Target, a DUF2789 domain-containing protein from Oceanospirillaceae: MLYYDTEMQQLFKQLGLNDDPDSIDDFIEQNKIYTHELHIADAPCWSKSQSDFLRESIYYDSKWSDSIDELDIILRN
Starting binder, a nanobody: QVQLVQSGGGLVQAGGSLRLSCAASVRDFSLYTMGWYRQAPGKQRELVADIYVGGRTDYADSGKGRFTISRDNAKNTVYLQMNRLKPEDTAVYYCHAGNGFSEEDEAWGQGTQVTVSS

Co-folded model of the target and the binder:
């Protein structure tokens, strides 16, 4: 995915990551998930605060949950 | 309910410094984006600085290079260090908290006056 919408960029910013498209591409390439059963929040790329944020966001079905679902798909392709 | 209590404002000469503090009554403070906003008389409230999960910061141009936002997750507190203050920095400063999970997780502090005299 070469272009990222505003919500995906906002998710990266919220997680404290660089949110320009090239940085998002680099993050995705460096952190692909190959383990089928691994929850996205449990991936080794996250700090504890980032993991907890992702887990709580999914649990509450927050405004972030659609973007997290998209990221999950992208990280596993 | 998220409650934010601010301290640290006041009157200062131009060129001086102040540190604002904002203590939050929340569970999981580290998951909140914290921010500082300000509002001068007759103007709209404007962003000054944000600090995100994991500690990344963003600054509005008006304070960039002079203002520093920081957080202490152990004390549930966010700070704004303001250096080389100018009369144009005179405003009521507001602490803000949010995480995007629900409307109940968003709150504003009571505001503190910062007055910079020349």
């Amino acid at each position: 995915m070469l272009y990222y919408d505003t919500e995906m960029q906002q998710l990266f910013k919220q997680l404290g990551l660089n949110d320009d498209p090239d940085s998002i591409d680099d993050f995705i390439e460096q952190n692909k998930i190959y383990t089928h059963e691994l929850h996205i929040a449990d991936a080794p790329c996250w700090s504890k605060s980032q993991s907890d944020f992702l887990r709580e966001s999914i649990y509450y079905d927050s405004k972030w949950s659609d973007s997290i679902d998209e990221l999950d798909i992208i990280l596993r392709n | 309910q998220v409650q934010l209590v601010q301290s640290g404002g006041g009157l200062v000469q131009a060129g001086g410094s102040l540190r604002l503090s904002c203590a939050a009554s929340v569970r999981d403070f580290s998951l909140y984006t914290m921010g500082w906003y300000r509002q001068a008389p007759g103007k709209q409230r404007e962003l000054v600085a944000d600090i995100y999960v994991g500690g990344r910061t963003d600054y509005a141009d008006s304070g960039k290079g002079r203002f520093t936002i920081s957080r202490d997750n152990a004390k549930n507190t966010v700070y704004l260090q303001m250096n080389r203050l100018k009369p144009e920095d005179t405003a009521v400063y507001y602490c803000h908290a949010g995480n995007g999970f629900s409307e109940e997780d968003e709150a504003w502090g009571q505001g503190t006056q910062v007055t910079v005299s020349s």

The binder meets the target on a surface built mainly from helices. Target Lys13 and Gln14 lie on one side with Gly16 and Leu17 close by, Ser49, Gln50, Asp52, Phe53, Glu56 and Ser57 run through the middle, and Ser62 and Trp64 lie at the far edge. The nanobody's three binding loops, CDR1, CDR2 and CDR3, all take part. Binder residues are numbered straight along the chain shown, not by an antibody scheme. Every structure and every ranking here is computed, judged from how the interface looks in a predicted model, and nothing is measured. Each trial starts from the current lead, the best design so far.

Q: Trial 1 makes two replacements in the starting design: tyrosine 52 to aspartate in CDR2, and glycine 100 to leucine in CDR3. Tyr52 rests on the target's Lys13, while Gly100 only grazes the target's Ser62, Lys63 and Trp64. What is the predicted effect?

A: It is strongly negative, and the starting design remains the current lead. The model finds no settled placement for the changed binder, so no new contacts can be read. Aspartate could attract a lysine, but it gives up the tyrosine's broad ring, which may matter more here. Leucine 100 shares the blame, since the two are not tested apart.

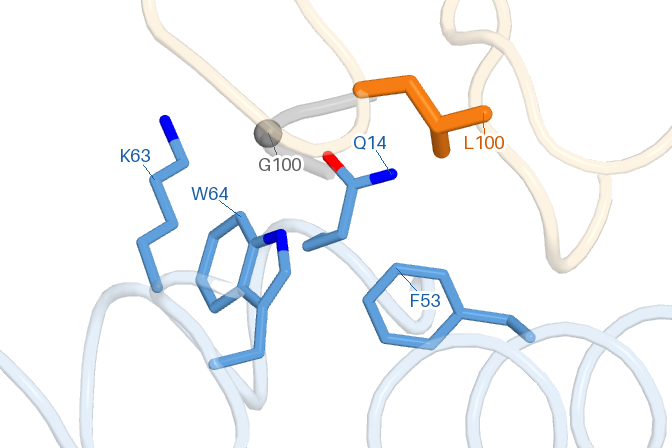
Close-up of glycine 100 to leucine, with the old side chain gray, the new one orange, and the target's Gln14, Phe53, Lys63 and Trp64 blue. Here and below, any dashes link polar atoms that lie close in one sampled model; the discussion ignores those that don't recur across predictions.

Q: Trial 2 combines leucine 31 to arginine in CDR1 with tyrosine 52 to phenylalanine and aspartate 58 to glutamate in CDR2. Leu31 lies against the target's Asp52, Phe53 and Glu56, Tyr52 covers the target's Lys13, and Asp58 forms a salt bridge with that same lysine. Does the design rank higher or lower?

A: It ranks far lower, and the current lead stays. The binder's position is again unresolved in the model. Arginine should like the acidic Asp52 and Glu56, so charge doesn't explain the fall; a likelier reason is the loss of a greasy side chain beside the target's Phe53. The trial can't say which replacement costs most.

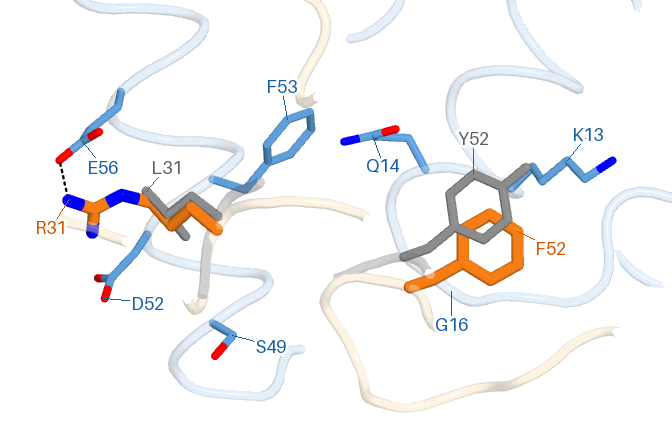
Close-up of leucine 31 to arginine and tyrosine 52 to phenylalanine, near the target's Lys13, Gln14, Gly16, Ser49, Asp52, Phe53 and Glu56.

Q: Trial 3 changes two neighbors in CDR2: tyrosine 52 to glutamine and valine 53 to asparagine. Tyr52 sits on the target's Lys13. Val53 nestles among the target's Ser49, Gln50 and Phe53, and its backbone hydrogen-bonds to the backbone of the target's Gln14. What happens to predicted affinity?

A: Predicted affinity falls sharply, and the current lead is kept. No dependable arrangement emerges from which to read new contacts. Both replacements put a polar amide where a ring or a greasy side chain was, which probably weakens the packing around the target's Phe53 and Lys13.

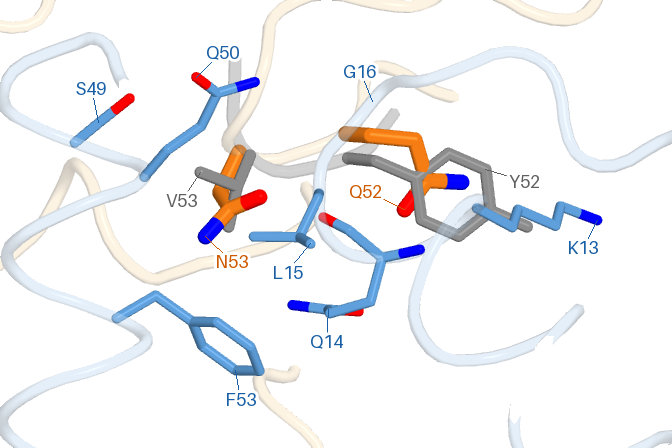
Close-up of tyrosine 52 to glutamine and valine 53 to asparagine, near the target's Lys13, Gln14, Leu15, Gly16, Ser49, Gln50 and Phe53.

Q: Trial 4 pairs aspartate 58 to glutamine in CDR2 with phenylalanine 101 to histidine in CDR3. Asp58 holds the salt bridge to the target's Lys13, and Phe101 spreads over the target's Phe53, Glu56, Ser57, Ser62 and Trp64. How does the modelled interface respond?

A: The modelled interface deteriorates badly, and the current lead stands. The new side chains can't be placed against the target with any confidence. Glutamine has no charge to pair with the lysine, which likely hurts, though the more polar histidine may contribute just as much.

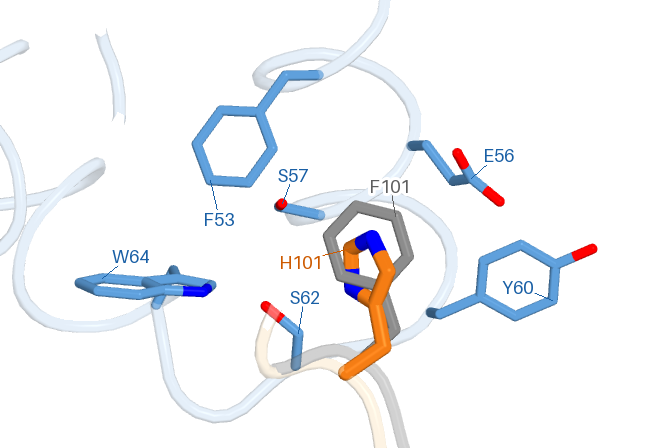
Close-up of phenylalanine 101 to histidine, near the target's Phe53, Glu56, Ser57, Tyr60, Ser62 and Trp64.

Q: Trial 5 makes three replacements: leucine 31 to isoleucine in CDR1, with asparagine 99 to aspartate and phenylalanine 101 to asparagine in CDR3. Leu31 touches the target's Asp52, Phe53 and Glu56. The backbone of Asn99 hydrogen-bonds to the target's Trp64, and Phe101 covers the stretch from the target's Phe53 to Trp64. Is the predicted effect positive or negative?

A: Negative, by a plain margin, so the current lead is unchanged. The modelled pose is too uncertain to show what the new residues touch. The small, polar asparagine at 101 is a reasonable suspect, because it can't replace the phenylalanine's greasy surface, but the other two replacements are not cleared.

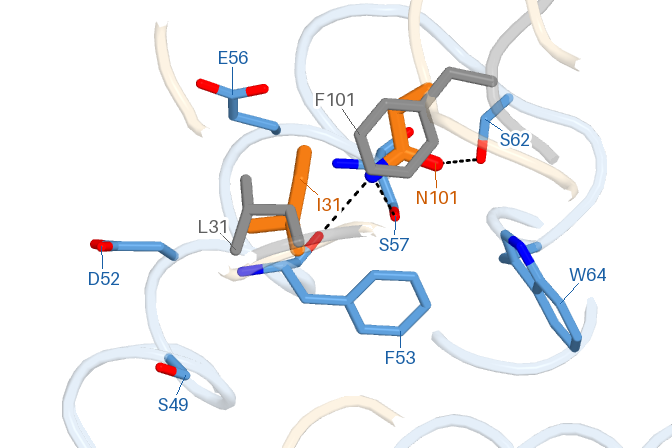
Close-up of leucine 31 to isoleucine and phenylalanine 101 to asparagine, near the target's Ser49, Asp52, Phe53, Glu56, Ser57, Ser62 and Trp64.

Q: Trial 6 trims two side chains to alanine: arginine 56 in CDR2 and phenylalanine 101 in CDR3. Arg56 lies on the target's Gly16 and hydrogen-bonds to the backbone of the target's Leu17. Phe101 has its wide contact with the target's Phe53, Glu56, Ser57, Ser62 and Trp64. Where does the design rank?

A: It ranks about level, and the current lead is retained. Ala56 still meets the target's Gly16, and Ala101 keeps the target's Phe53, Glu56 and Ser57 but loses Ser62 and Trp64. Nearby, the backbone hydrogen bond of binder Asn99 moves from the target's Trp64 to Gln14, and Asn99 also gains contact and a hydrogen bond with the target's Lys63. Those gains may offset the lost surface.

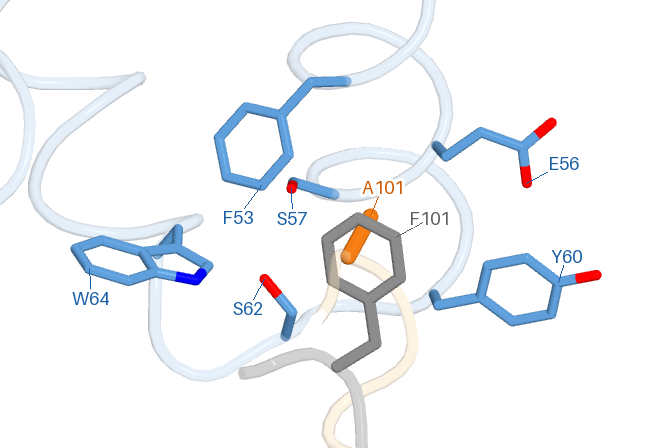
Close-up of phenylalanine 101 to alanine, near the target's Phe53, Glu56, Ser57, Tyr60, Ser62 and Trp64.

Q: Trial 7 returns to CDR2 with valine 53 to phenylalanine and aspartate 58 to asparagine. Val53 fits beside the target's Ser49, Gln50 and Phe53 and pairs backbone to backbone with Gln14. Asp58 bridges to the target's Lys13. Is predicted affinity higher or lower?

A: Much lower, and the current lead holds. The model offers no firm pose to inspect. Asparagine is close to aspartate in size but uncharged, so losing the attraction to the target's lysine is a plausible cause. The bulkier phenylalanine could also be one.

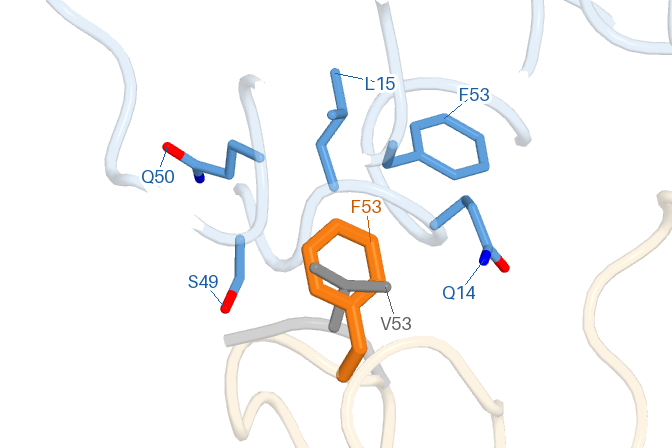
Close-up of valine 53 to phenylalanine, near the target's Gln14, Leu15, Ser49, Gln50 and Phe53.

Q: Trial 8 sets leucine 31 to serine in CDR1, and glycine 100 to histidine and phenylalanine 101 to histidine in CDR3. Leu31 and Phe101 both lean on the target's Phe53 and Glu56, with Leu31 also reaching Asp52 and Phe101 reaching Ser57, Ser62 and Trp64. Gly100 has only light contact at the target's Ser62, Lys63 and Trp64. What does the model predict?

A: The design ranks lower, plainly though not by the largest margin, and the current lead remains. New contacts can't be assigned. Two greasy side chains give way to polar ones around the target's Phe53, which probably weakens that contact; the share due to histidine 100 is unknown.

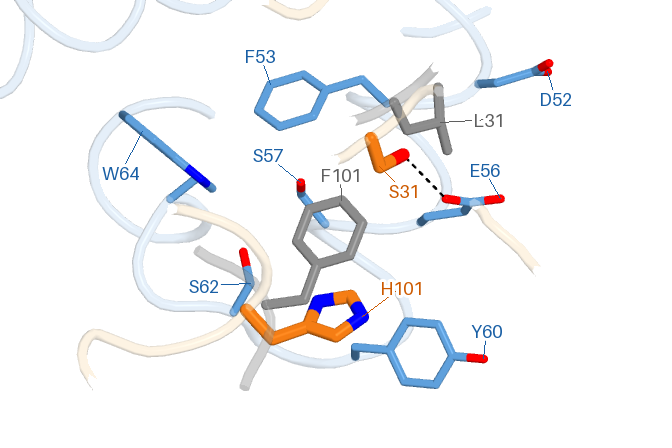
Close-up of leucine 31 to serine and phenylalanine 101 to histidine, near the target's Asp52, Phe53, Glu56, Ser57, Tyr60, Ser62 and Trp64.

Q: Trial 9 tests valine 53 to asparagine again, now with glycine 100 to serine. Val53 is the residue packed among the target's Ser49, Gln50 and Phe53, with its backbone bonded to that of Gln14, and Gly100 just brushes the target's Ser62, Lys63 and Trp64. Does the interface improve?

A: No, the predicted effect is heavily negative, and the current lead carries on. The binder again lacks a reliable position in the model. Asparagine 53 has now done badly with two different companions, which fits a need for a greasy side chain there, but neither trial tests it alone.

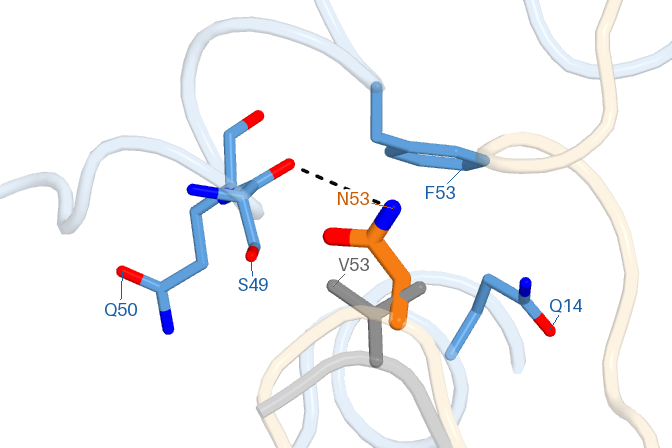
Close-up of valine 53 to asparagine, near the target's Gln14, Ser49, Gln50 and Phe53.

Q: Trial 10 joins tyrosine 52 to phenylalanine in CDR2 with glycine 98 to tyrosine in CDR3. Tyr52 covers the target's Lys13, and Gly98 has no steady contact with the target. What is the predicted effect?

A: It is positive, and this design becomes the current lead. Phe52 keeps its place on the target's Lys13 and adds Gly16. Tyr98 lies against the target's Gln14 and Trp64, hydrogen-bonds to Lys63, and its backbone hydrogen-bonds to Gln14. Binder Gly100 also gains a backbone-to-backbone bond with Lys63. The large aromatic side chain at 98 likely helps by filling space that glycine leaves empty, though the two replacements arrive together.

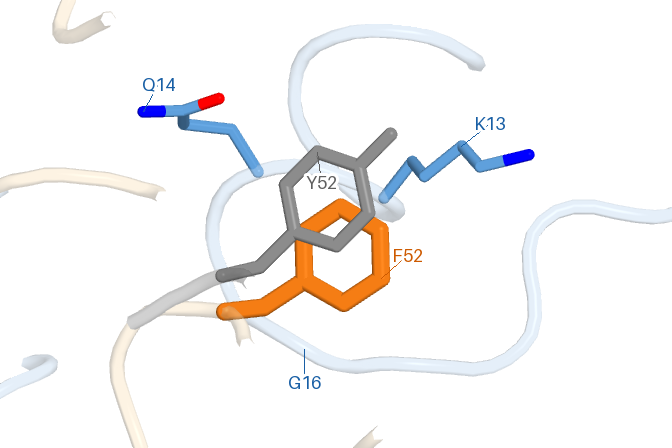
Close-up of tyrosine 52 to phenylalanine, near the target's Lys13, Gln14 and Gly16.

Q: Trial 11 changes threonine 33 to valine in CDR1, and tyrosine 98 to glycine and glycine 100 to arginine in CDR3. Thr33 hydrogen-bonds to the target's Gln14. Tyr98 touches Gln14, Lys63 and Trp64, and the backbone of Gly100 pairs with that of Lys63. Which way does predicted affinity move?

A: It falls steeply, and the current lead is untouched. No trustworthy contacts replace the old ones. Glycine 98 gives up the whole tyrosine side chain, a likely loss, but arginine 100 and valine 33 are changed at the same time.

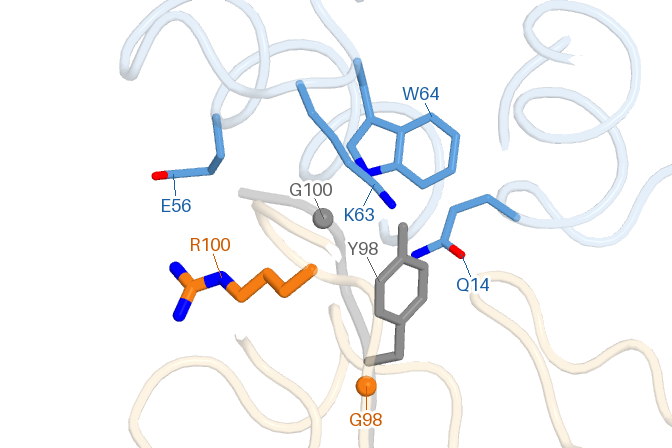
Close-up of tyrosine 98 to glycine and glycine 100 to arginine, near the target's Gln14, Glu56, Lys63 and Trp64.

Q: Trial 12 combines arginine 56 to alanine in CDR2 with phenylalanine 101 to valine and glutamate 103 to proline in CDR3. Arg56 rests on the target's Gly16 and hydrogen-bonds to Asn18 and to the backbone of Leu17. Phe101 covers the target's Phe53, Glu56, Ser57, Ser62 and Trp64, and Glu103 has no steady contact. Does the ranking shift?

A: Hardly at all, so the current lead stays in place. Ala56 keeps the target's Gly16, Val101 keeps Phe53, Glu56 and Ser57, and Pro103 touches nothing steadily. The backbone bond between binder Gly100 and the target's Lys63 disappears. Valine is smaller than phenylalanine but still greasy, which may be why the core of the contact survives.

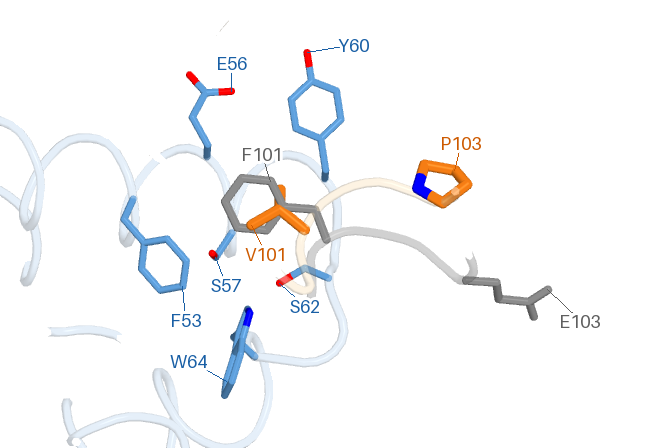
Close-up of phenylalanine 101 to valine and glutamate 103 to proline, near the target's Phe53, Glu56, Ser57, Tyr60, Ser62 and Trp64.

Q: Trial 13 alters two adjoining CDR3 residues: glycine 100 to valine and phenylalanine 101 to leucine. The backbone of Gly100 bonds to that of the target's Lys63, and Phe101 has its broad contact from the target's Phe53 to Trp64. Is the modelled interface better or worse?

A: Far worse, and the current lead persists. The predicted pose is not firm enough to interpret. Leucine is greasy too, so a loss of greasy character can't explain this; the added bulk at 100 is one possibility, but the contacts don't settle it.

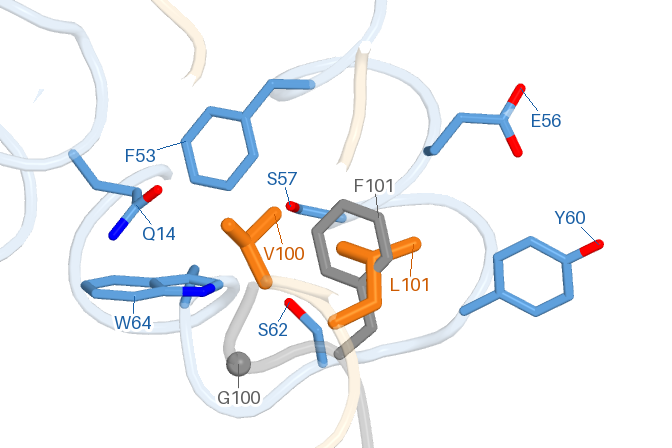
Close-up of glycine 100 to valine and phenylalanine 101 to leucine, near the target's Gln14, Phe53, Glu56, Ser57, Tyr60, Ser62 and Trp64.

Q: Trial 14 makes serine 30 to asparagine in CDR1 and phenylalanine 101 to isoleucine in CDR3. Ser30 scarcely reaches the target's Ser49, while Phe101 spans the target's Phe53, Glu56, Ser57, Ser62 and Trp64. How does the design rank?

A: It ranks higher and takes over as the current lead. Asn30 hydrogen-bonds to the target's Ser49. Ile101 keeps the target's Phe53, Glu56, Ser57 and Ser62, trading Trp64 for Tyr60. Two hydrogen bonds are lost, from Arg56 to the backbone of Leu17 and from the backbone of Gly100 to Lys63. The longer, polar asparagine probably helps by reaching the serine, but its share can't be separated from that of isoleucine.

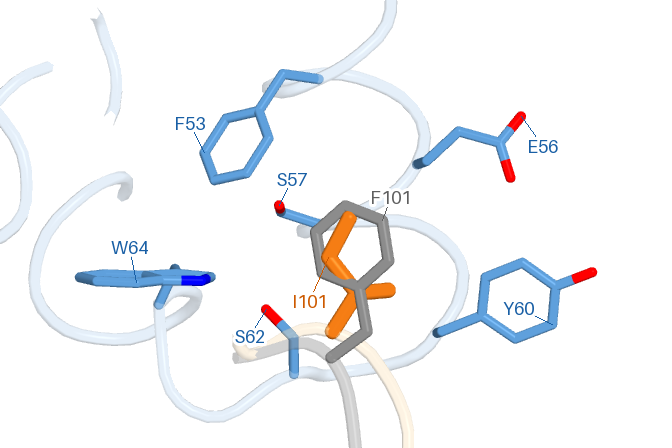
Close-up of phenylalanine 101 to isoleucine, near the target's Phe53, Glu56, Ser57, Tyr60, Ser62 and Trp64.

Q: Trial 15 brings phenylalanine 52 to valine in CDR2, with tyrosine 98 to glycine and isoleucine 101 to leucine in CDR3. Phe52 sits on the target's Lys13 and Gly16, Tyr98 engages Gln14, Lys63 and Trp64, and Ile101 packs among Phe53, Glu56, Ser57, Tyr60 and Ser62. What becomes of predicted affinity?

A: It drops by a wide margin, and the current lead is kept. The model can't fix the binder in place. Two aromatic side chains are gone at once, a likely loss of contact surface, while the part played by leucine 101 stays open.

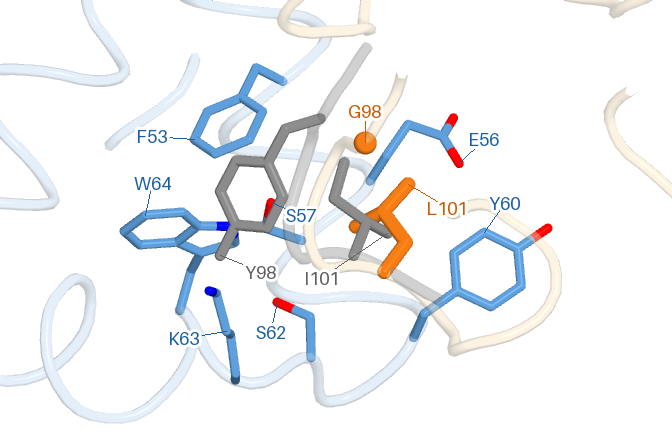
Close-up of tyrosine 98 to glycine and isoleucine 101 to leucine, near the target's Phe53, Glu56, Ser57, Tyr60, Ser62, Lys63 and Trp64.

Q: Trial 16 puts threonine 33 to valine in CDR1 together with serine 102 to proline in CDR3. Thr33 hydrogen-bonds to the target's Gln14, and Ser102 has no lasting contact. Is there a predicted gain or loss?

A: Neither to speak of; the design ranks about even, and the current lead doesn't change. Val33 swaps the hydrogen bond for packing against the same Gln14, and Pro102 now touches the target's Ser62. Binder Arg56 regains its bond to the backbone of Leu17, but Tyr98 loses touch with Trp64. These small gains and losses may simply cancel.

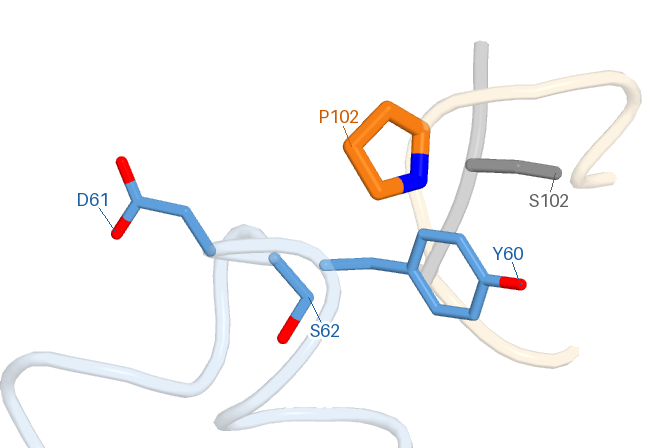
Close-up of serine 102 to proline, near the target's Tyr60, Asp61 and Ser62.

Q: Trial 17 enlarges two side chains: leucine 31 to phenylalanine in CDR1 and isoleucine 101 to tyrosine in CDR3. Leu31 lies along the target's Asp52, Phe53 and Glu56, and Ile101 meets Phe53, Glu56, Ser57, Tyr60 and Ser62. What is the predicted effect?

A: Strongly negative, and the current lead survives. No clear pose is left to examine. Both new side chains are larger and may crowd the space around the target's Phe53, though the trial doesn't show which matters more.

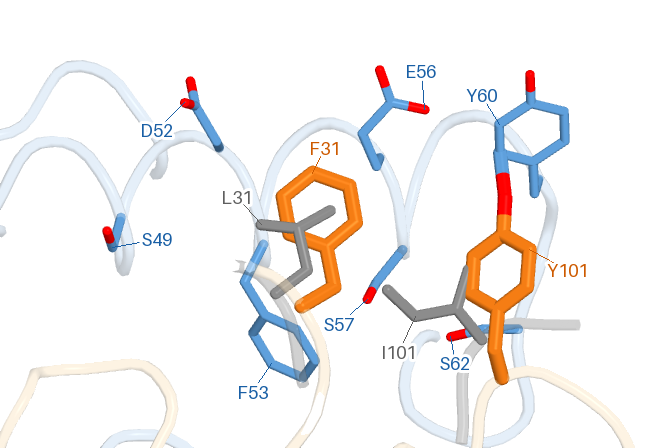
Close-up of leucine 31 to phenylalanine and isoleucine 101 to tyrosine, near the target's Ser49, Asp52, Phe53, Glu56, Ser57, Tyr60 and Ser62.

Q: Trial 18 unites threonine 33 to valine in CDR1, arginine 56 to alanine in CDR2 and glutamate 103 to proline in CDR3. Thr33 hydrogen-bonds to the target's Gln14, Arg56 rests on Gly16 and hydrogen-bonds to Asn18, and Glu103 makes no steady contact. Does the design rank higher or lower?

A: It ranks higher and becomes the current lead. Val33 packs against the target's Gln14, Ala56 still meets Gly16, and Pro103 remains without steady contact. The contacts don't fully explain the gain, since two hydrogen bonds go and little visible replaces them, and no single replacement can claim it.

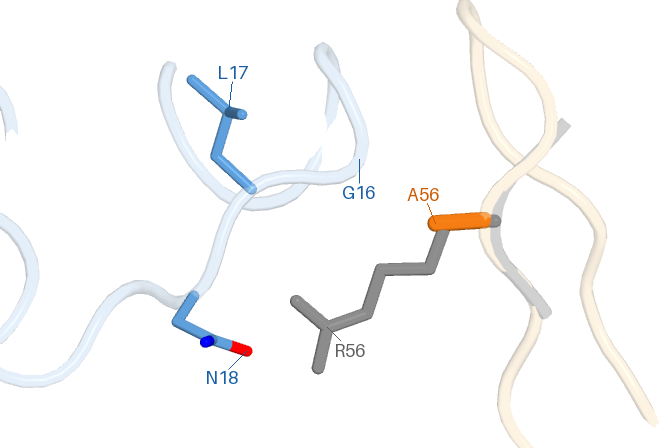
Close-up of arginine 56 to alanine, near the target's Gly16, Leu17 and Asn18.

The design from trial 18 is the best overall, and it is predicted to rank far above the starting design. Its sequence: QVQLVQSGGGLVQAGGSLRLSCAASVRDFNLYVMGWYRQAPGKQRELVADIFVGGATDYADSGKGRFTISRDNAKNTVYLQMNRLKPEDTAVYYCHAYNGISPEDEAWGQGTQVTVSS

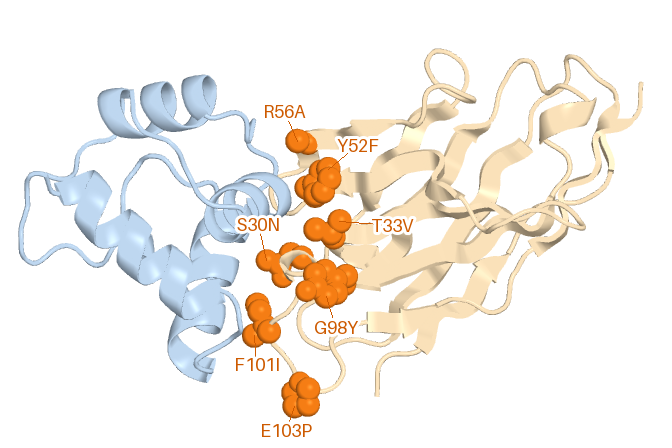
The whole final complex, with the target pale blue, the binder pale orange, and the side chains that differ from the start shown as orange spheres.

Q: What does this target want from a binder?

A: The predictions favor a greasy center around the target's Phe53. Leu31 and Val53 supply it unchanged, and every replacement tried at either position ranks lower, though always with companions. Position 101 favors a greasy side chain of the right shape: isoleucine appears in a design that gains, alanine and valine roughly hold level, and histidine, asparagine, leucine and tyrosine all appear in designs that lose.

Near the target's Lys13, they favor an aromatic ring at 52 and an aspartate at 58. Aspartate, glutamine and valine at 52 all go with large losses, as do glutamate, glutamine and asparagine at 58, so a negative charge of the right length seems worth keeping. At the edge formed by Gln14, Lys63 and Trp64, tyrosine 98 looks valuable, and both trials that remove it fall far. Glycine 100 is best left alone, since all five substitutes tried there come with losses. Asn99 keeps a backbone bond to Trp64, and its one replacement sits in a losing trio.

Other positions are more forgiving. Asparagine 30 offers a bond to the target's Ser49, alanine is tolerated at 56, and valine 33 does well or badly depending on its companions. What to avoid, then, is polar side chains facing Phe53, loss of the charge facing Lys13, and added bulk at 100. Because every trial changes at least two residues, these remain leanings, best checked one replacement at a time.